Mutating a minibinder against an AraC effector-binding domain

The target was an AraC effector-binding domain-containing protein from Bacillaceae.

Target sequence: MEKVDPITISGVTEIRKKKLVGFRVVCEDMAGYGQVIPKASMVLDRRKGEIKNLVEPVKLIGAFKAAETCEEDDGYWVCYEVESFEDIPDGMASLTVPEETYAVLHFRGHASEIYSVYEHLHQWIEENGYNRSPEKWTLEIYSKWTETEDRLDLCDPIH

Starting binder sequence: MTIIERLQEAIRYAGEGDVERLREAVKEIFAVLLRRGVPFVVLQPIRSLKKRLAEGKITLERAREILEERLRFFQAHDQ

This is the structural model for those sequences.
Amino acid sequence: MEKVDPITISGVTEIRKKKLVGFRVVCEDMAGYGQVIPKASMVLDRRKGEIKNLVEPVKLIGAFKAAETCEEDDGYWVCYEVESFEDIPDGMASLTVPEETYAVLHFRGHASEIYSVYEHLHQWIEENGYNRSPEKWTLEIYSKWTETEDRLDLCDPIH
Amino acid sequence: MTIIERLQEAIRYAGEGDVERLREAVKEIFAVLLRRGVPFVVLQPIRSLKKRLAEGKITLERAREILEERLRFFQAHDQ
Repeated sequence: MEKVDPITISGVTEIRKKKLVGFRVVCEDMAGYGQVIPKASMVLDRRKGEIKNLVEPVKLIGAFKAAETCEEDDGYWVCYEVESFEDIPDGMASLTVPEETYAVLHFRGHASEIYSVYEHLHQWIEENGYNRSPEKWTLEIYSKWTETEDRLDLCDPIH
Repeated sequence: MTIIERLQEAIRYAGEGDVERLREAVKEIFAVLLRRGVPFVVLQPIRSLKKRLAEGKITLERAREILEERLRFFQAHDQ
């Protein structure tokens, strides 16, 4: 018997511009990202109090561009959203993600299961007559992120 | 061609010192992964390799090591 369905396609939505503060992670191999991204999120959580103007409720936001991009956009951004940029903490960076149209999938489960989840979202996008915009920001918006369970919206930019 | 076959081909080109065919093979691998839609941690190693090969900022030995690790990953997950 298959387990309880860990995914729900939420459909198409417009996500307004987001101002993000956090860390830009760049690694050359899978082992590096698998270790460094969780570590960066832990550091971000510990340093949350240094970040001014946080949007409530606080959600961990991952951002990346799937297609090749300029050097300053490259990598995986591990961030929180802010209302405005003010006194960006030492060692952190800012990123503005423009308003865009997204296909959104809600995922609940263990991080090891994410591989197949993207395939489901991309299949849904194609079947419903949309095109992916991989040169734009992909967003991973977490409402829960723990060692045992993540809950997040996978937001794939479309047109 | 499967992603595994494409990786095996790229590894062969790296071992032969065929930089141009290696670059093209890695471009093809990236295109497949981009169309398939995979998590960032699966996509990024190939994207980074593609970029560094295009820029001449990686040795063939290091490129082969990365491709061999990716081959092991996909053999474990696409079986």

Every structure and every effect on binding described here was computed, not measured in an experiment.

The first variant carried R47N, in the binder's third helix. R47 formed a salt bridge with target D74, lay against E68 and hydrogen-bonded to the backbone of the target's K65, A66 and A67. The predicted effect was negative, and the mutation was dropped. The variant could not be placed reliably on the target, but asparagine probably lacked the reach and charge to engage this acidic loop.

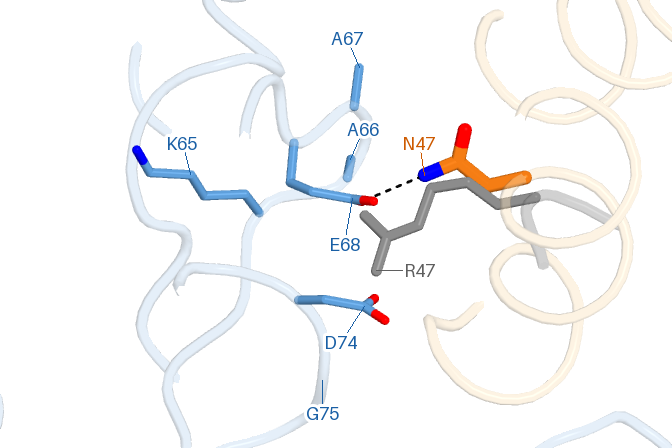
R47N near target K65, A66, A67, E68 and D74, with the old side chain in gray, the new one in orange and target residues in blue. Only one of the repeated predictions is pictured each time, with dashes for its possible hydrogen bonds; the description keeps to bonds found in a majority of the models.

In the same helix, F40D replaced a ring that nestled among target Y33, I37, F64, G75 and Y76. This variant scored far below the starting design. Its binding position was uncertain, though a likely cause was the cost of stripping water from a carboxylate to put it in a largely hydrophobic pocket.

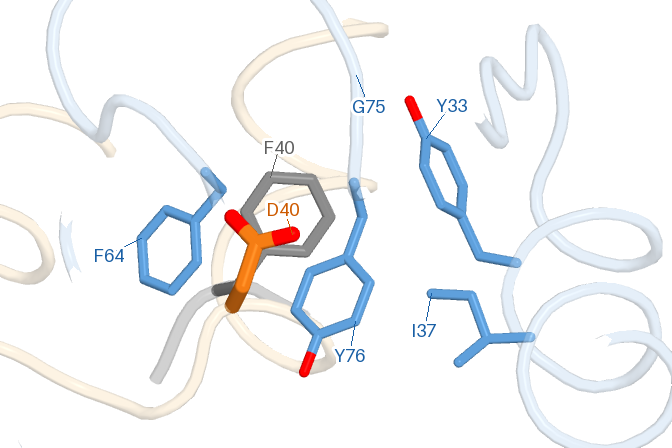
F40D with target Y33, I37, F64, G75 and Y76.

The next variant combined V38I, F40L, V42L and R47L. Binder V38, in the loop before helix 3, and V42, within that helix, both touched target Y115, while F40 occupied its pocket and R47 held the acidic loop. Predicted affinity was far lower than at the start. No dependable model of the complex emerged, and no single mutation could be blamed, although losing both the ring and the positive charge was a plausible explanation.

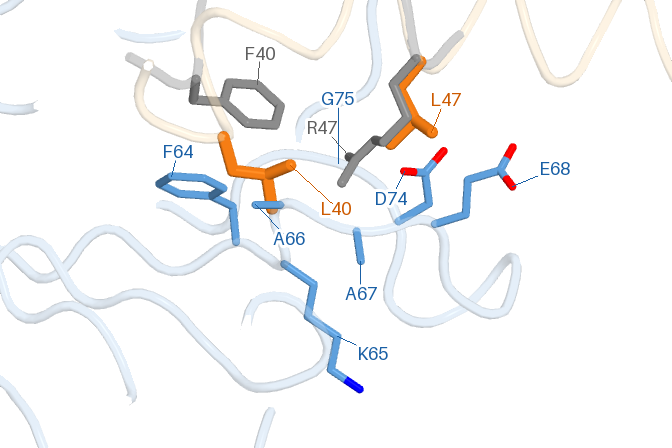
F40L and R47L, laid onto the earlier design's pose, with target F64, K65, A66, A67, E68 and D74.

V38Y and F40I were then paired, changing the binder's valine beside target Y115 and its phenylalanine beside target Y33 and F64. By the score, the pair was far inferior to the starting design. The new contacts could not be established. Tyrosine may have crowded the loop, or isoleucine may have been a poor substitute for a flat ring.

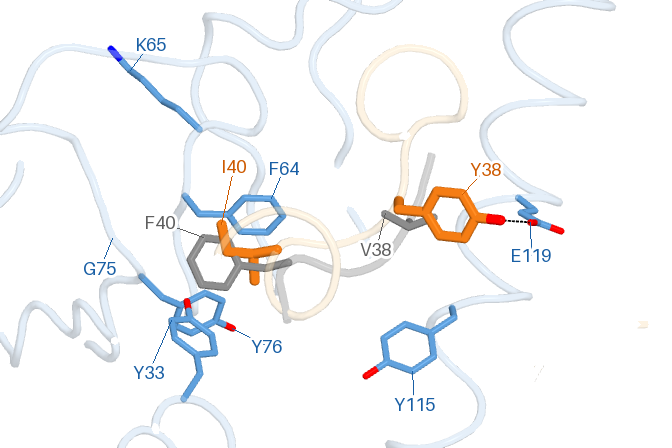
F40I and V38Y with target Y33, F64, Y76, Y115 and E119.

Another variant brought together L34W, G37Q, R47T and R52Y. Binder L34, in helix 2, rested on target A66 and hydrogen-bonded through its backbone to R132. Binder G37, in the following loop, only grazed target Y118, E119 and H122. In helix 3, R47 paired with target D74 and R52 brushed target E28. The combination was predicted to bind far more weakly, so the starting design remained the best so far. Without a trustworthy complex, the loss of R47 was a natural suspect, but the added bulk elsewhere could also have mattered.

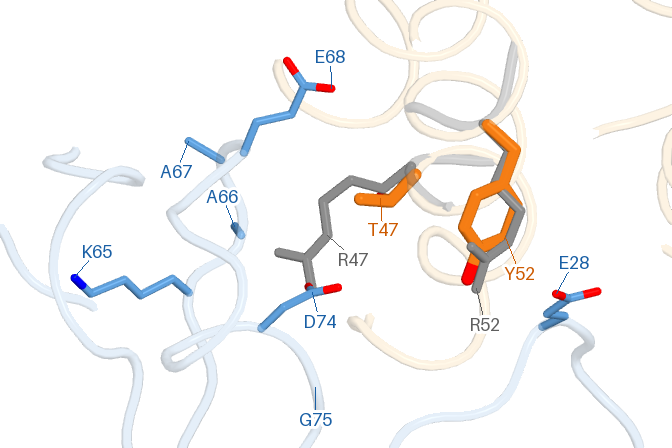
R47T and R52Y, superimposed on the earlier design's pose, with target E28, K65, A66, A67, E68 and D74.

R47K exchanged the arginine that linked target D74 and the K65 to A67 backbone for lysine. It scored above the starting design and was carried forward. K47 kept the salt bridge and the backbone bonds to target K65 and A67, while giving up A66 and E68. Elsewhere, binder Q44 gained a hydrogen bond to target D74, and binder F74 met target Y115. A long, positive side chain seemed to be what this site needed, and the smaller head group may have let its neighbors settle in.

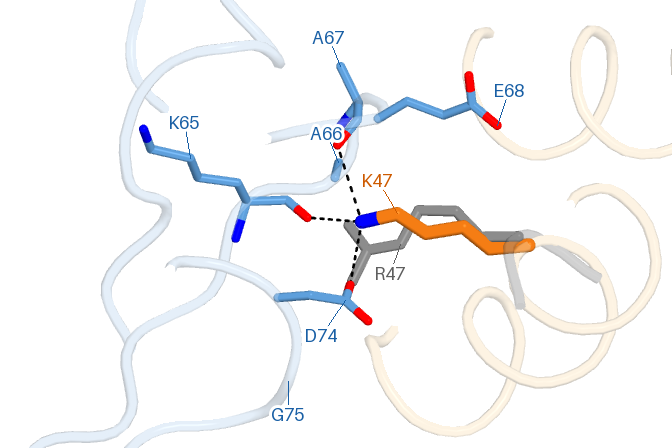
R47K beside target K65, A66, A67, E68 and D74.

On that background, Q44H altered a helix 3 residue that leaned on target Y33 and hydrogen-bonded to D74. Predicted affinity was higher, and H44 joined K47 in the best design so far. The histidine lay against both target residues and hydrogen-bonded to each, suggesting that a rigid polar ring bridged them better than a flexible amide. Other contacts shifted too: binder L34 gained target A67 and P134, for example, while binder F40 lost target I37.

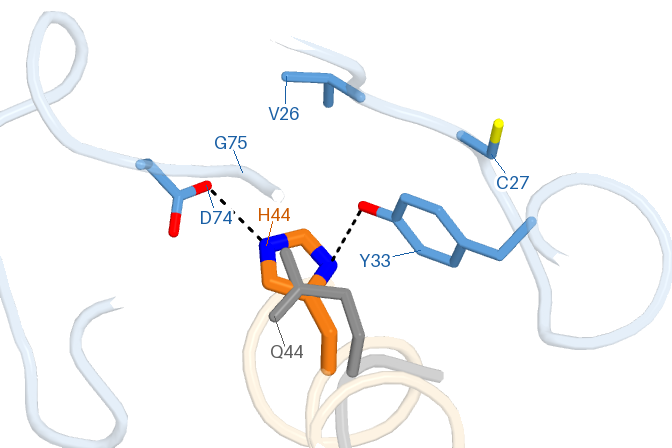
Q44H with target V26, C27, Y33, D74 and G75.

L34T came next, at the helix 2 leucine that now touched target A66, A67 and P134. The predicted effect was strongly negative, and leucine stayed. Threonine preserved the contacts with target A67 and P134 and the backbone bond to R132, but no longer reached A66, and binder K47 lost its bond to target K65. A shorter, more polar side chain probably covered this loop less well and loosened the neighboring grip.

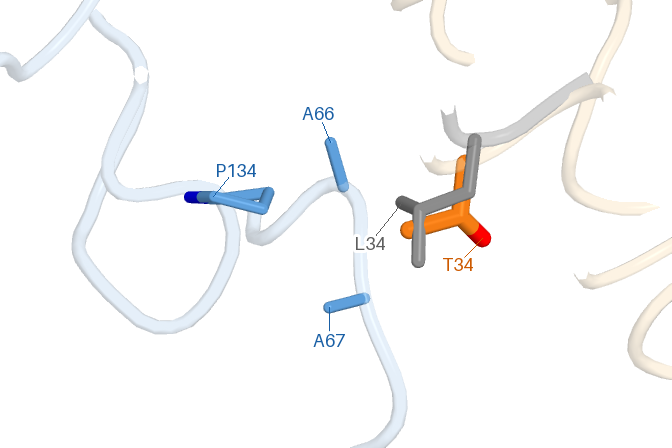
L34T with target A66, A67 and P134.

G37W put tryptophan in place of the binder's loop glycine, whose backbone hydrogen-bonded to target H122. The variant scored below the best design so far and was set aside. W37 reached target A66, Y118, R132, T138 and D156, but the H122 bond disappeared and binder L34 parted from target P134. The extra surface apparently did not repay the disturbance of fitting in so large a ring.

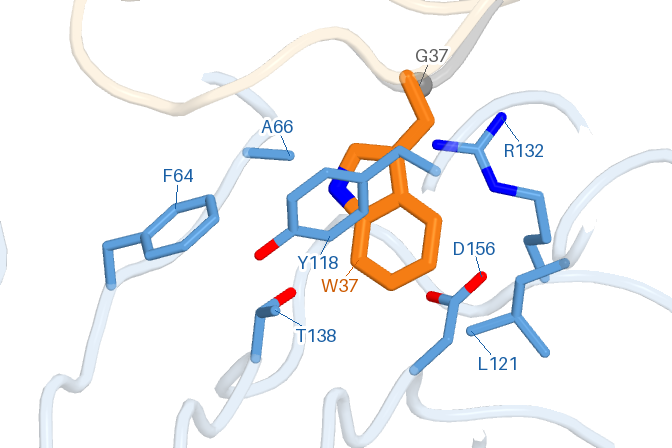
G37W with target A66, Y118, R132, T138 and D156.

In helix 4, F73W enlarged a ring that touched target M30 and Y115. Predicted affinity was essentially unchanged, and F73 was retained. Tryptophan met the same partners, so the site seemed to tolerate a larger aromatic group without rewarding it.

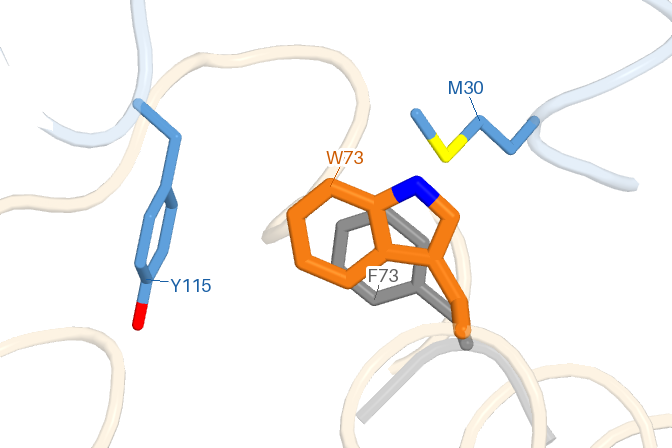
F73W with target M30 and Y115.

G37N and P39M were made together in the binder's loop, where G37 bonded through its backbone to target H122 and P39 sat against target I114, Y115 and Y118. This variant was predicted to bind more tightly and became the best design so far. N37 kept the H122 bond, added a hydrogen bond to the target's Y115 backbone and touched E119, while M39 kept proline's partners. Binder V38 shifted from target Y115 to A66, Y118 and H122. Either the new bond or the resettled loop could have helped, and neither mutation was tested alone.

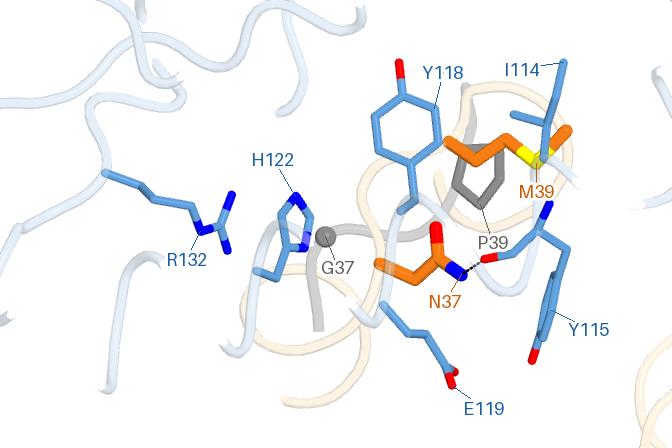
P39M and G37N with target I114, Y115, Y118, E119 and H122.

F40I was then tried by itself, with the binder's phenylalanine now surrounded by target M30, Y33, I37, F64, G75 and Y76. It scored far below the best design so far and was discarded. Isoleucine lost target M30 and G75, and the adjacent binder loop rearranged, with N37 letting go of target E119 and H122. Hydrophobicity alone appeared insufficient here: the pocket probably needed the length and flat face of the ring.

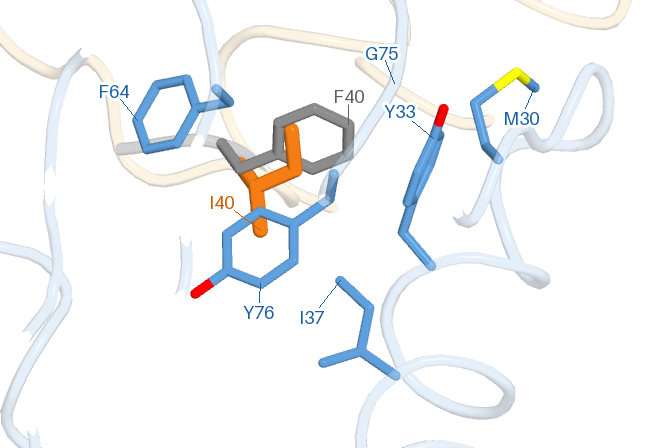
F40I among target M30, Y33, I37, F64, G75 and Y76.

The next variant restored the original loop with N37G and M39P and added I58T and H77R. Binder N37 had engaged target Y115, E119 and H122, and M39 had covered target I114, Y115 and Y118. Binder I58, in a later loop, had no persistent target contact, while H77, in helix 4, touched target Y115. The combination was superior by the score, and all four mutations were kept. G37 only skimmed target Y118 and R132, P39 covered the same patch as methionine, T58 made no lasting contact, and R77 lay against target Y115. Since this design differed from the earlier Q44H variant only by I58T and H77R, the advance over that variant lay in this pair. Arginine against an aromatic ring was the more obvious candidate, but it was not isolated.

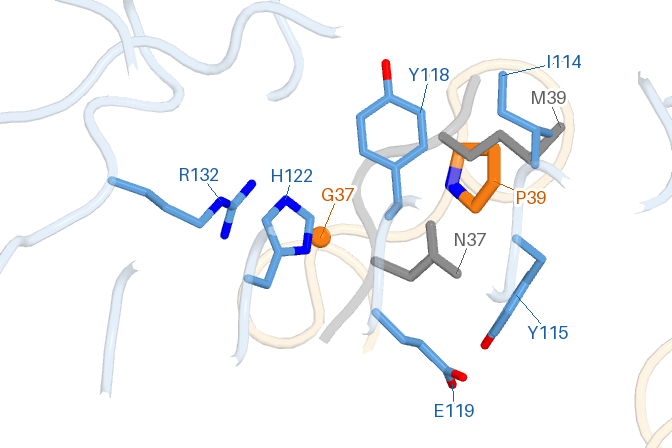
M39P and N37G with target I114, Y115, Y118, E119, H122 and R132.

D78E lengthened an acidic side chain at the end of helix 4 that had no stable partner on the target. The predicted effect was neutral, and D78 stayed. Glutamate found no partner either, as might be expected for a conservative change outside the interface.

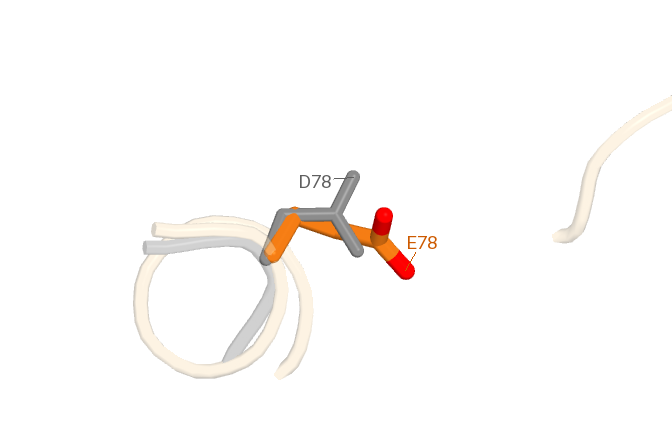
D78E, with no target residue close enough to be drawn.

Also in helix 4, R70L replaced an arginine that rested against target M30. Predicted affinity was higher, making this the best design so far. L70 kept that contact, and a nonpolar side chain plausibly suited methionine better. Binder E69 also came against target M30 and hydrogen-bonded to its backbone, although this brought its negative charge close to that of target D29. Binder V41 lost its own contact with M30.

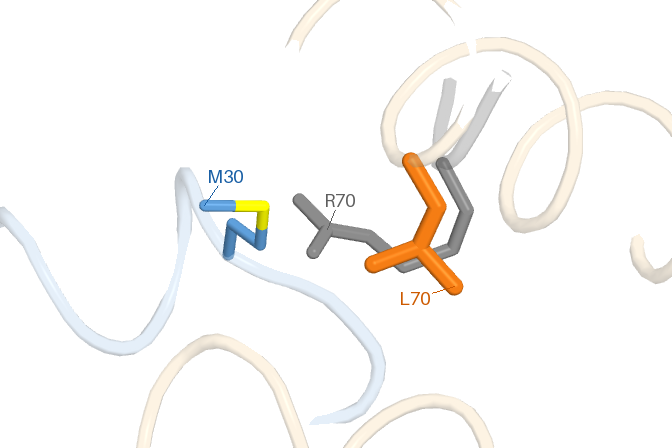
R70L with target M30.

R23Q and K47R followed as a pair. Binder R23, in helix 2, had no consistent contact with the target, while K47 held target D74 and the backbone of K65 and A67. The variant scored about level with the best design so far and was not adopted. Q23 remained uninvolved, and R47 kept lysine's partners while regaining target A66 and E68, though binder L34 lost target A67. Both positive residues therefore seemed workable at position 47. Lysine's earlier advantage may have depended on its surroundings, or R23Q may have masked it.

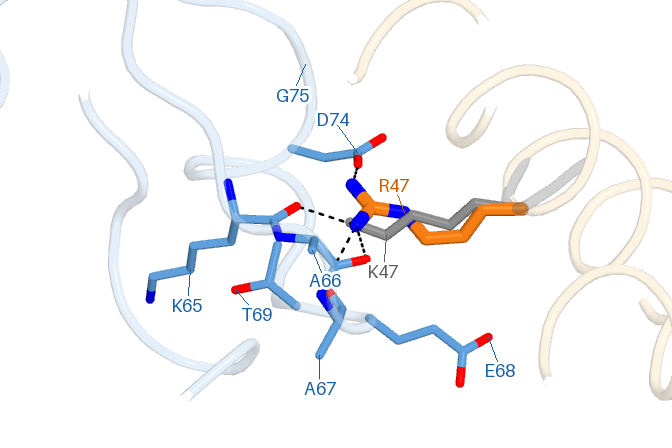
K47R with target K65, A66, A67, E68, T69 and D74.

F73I placed a branched aliphatic side chain where the binder's ring spanned target M30 and Y115. The variant was predicted to bind more weakly, so F73 was kept. I73 reached only M30, binder L70 lost its contact with that methionine, and binder R77 lost a hydrogen bond to target S116. Given that tryptophan had been tolerated, a large aromatic group probably served to span the gap and seat helix 4.

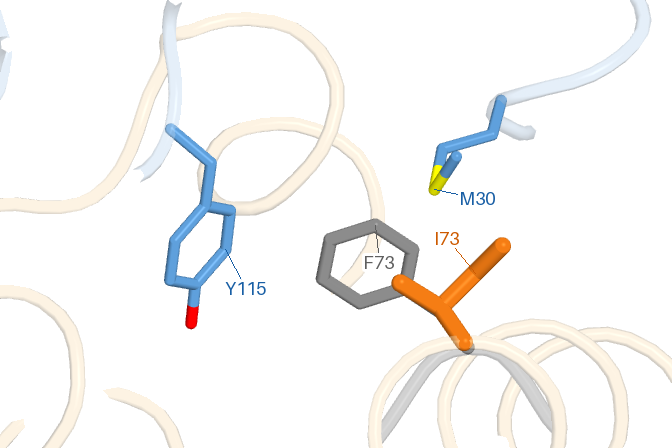
F73I with target M30 and Y115.

The best design overall was thus the one produced by R70L. It carried Q44H, R47K, I58T, R70L and H77R, scored far above the starting design and had a confidently predicted interface.

Final binder sequence: MTIIERLQEAIRYAGEGDVERLREAVKEIFAVLLRRGVPFVVLHPIKSLKKRLAEGKTTLERAREILEELLRFFQARDQ

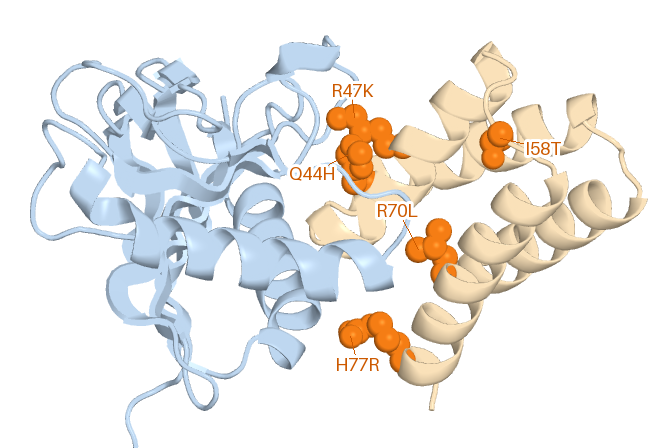
The whole final complex, with the target in pale blue, the binder in pale orange and the side chains that differ from the start as orange spheres.

The predictions favored a binder anchored through helix 3, with phenylalanine at position 40 in the pocket formed by target Y33, F64, G75 and Y76. Next to it, they favored histidine at 44 to bridge target Y33 and D74, and lysine or arginine at 47 to pair with D74 and bond to the nearby loop backbone. Leucine at binder position 34 covered target A66 and A67 in that same loop. On helix 4, the preferred residues were leucine at 70 against target M30 and an aromatic ring at 73 spanning target M30 and Y115, with arginine at 77 a possible further help. Binder positions 37 and 39 accepted either glycine with proline or asparagine with methionine beside the target helix bearing Y115 and Y118.

The changes to avoid, by these predictions, were an acidic or aliphatic replacement for the binder's F40, a shorter uncharged residue at 47, a small polar one at 34, a bulky ring at 37 and loss of the ring at 73. Touching more of the target did not by itself raise predicted affinity, which appeared to depend more on matching the shape and charge of each site.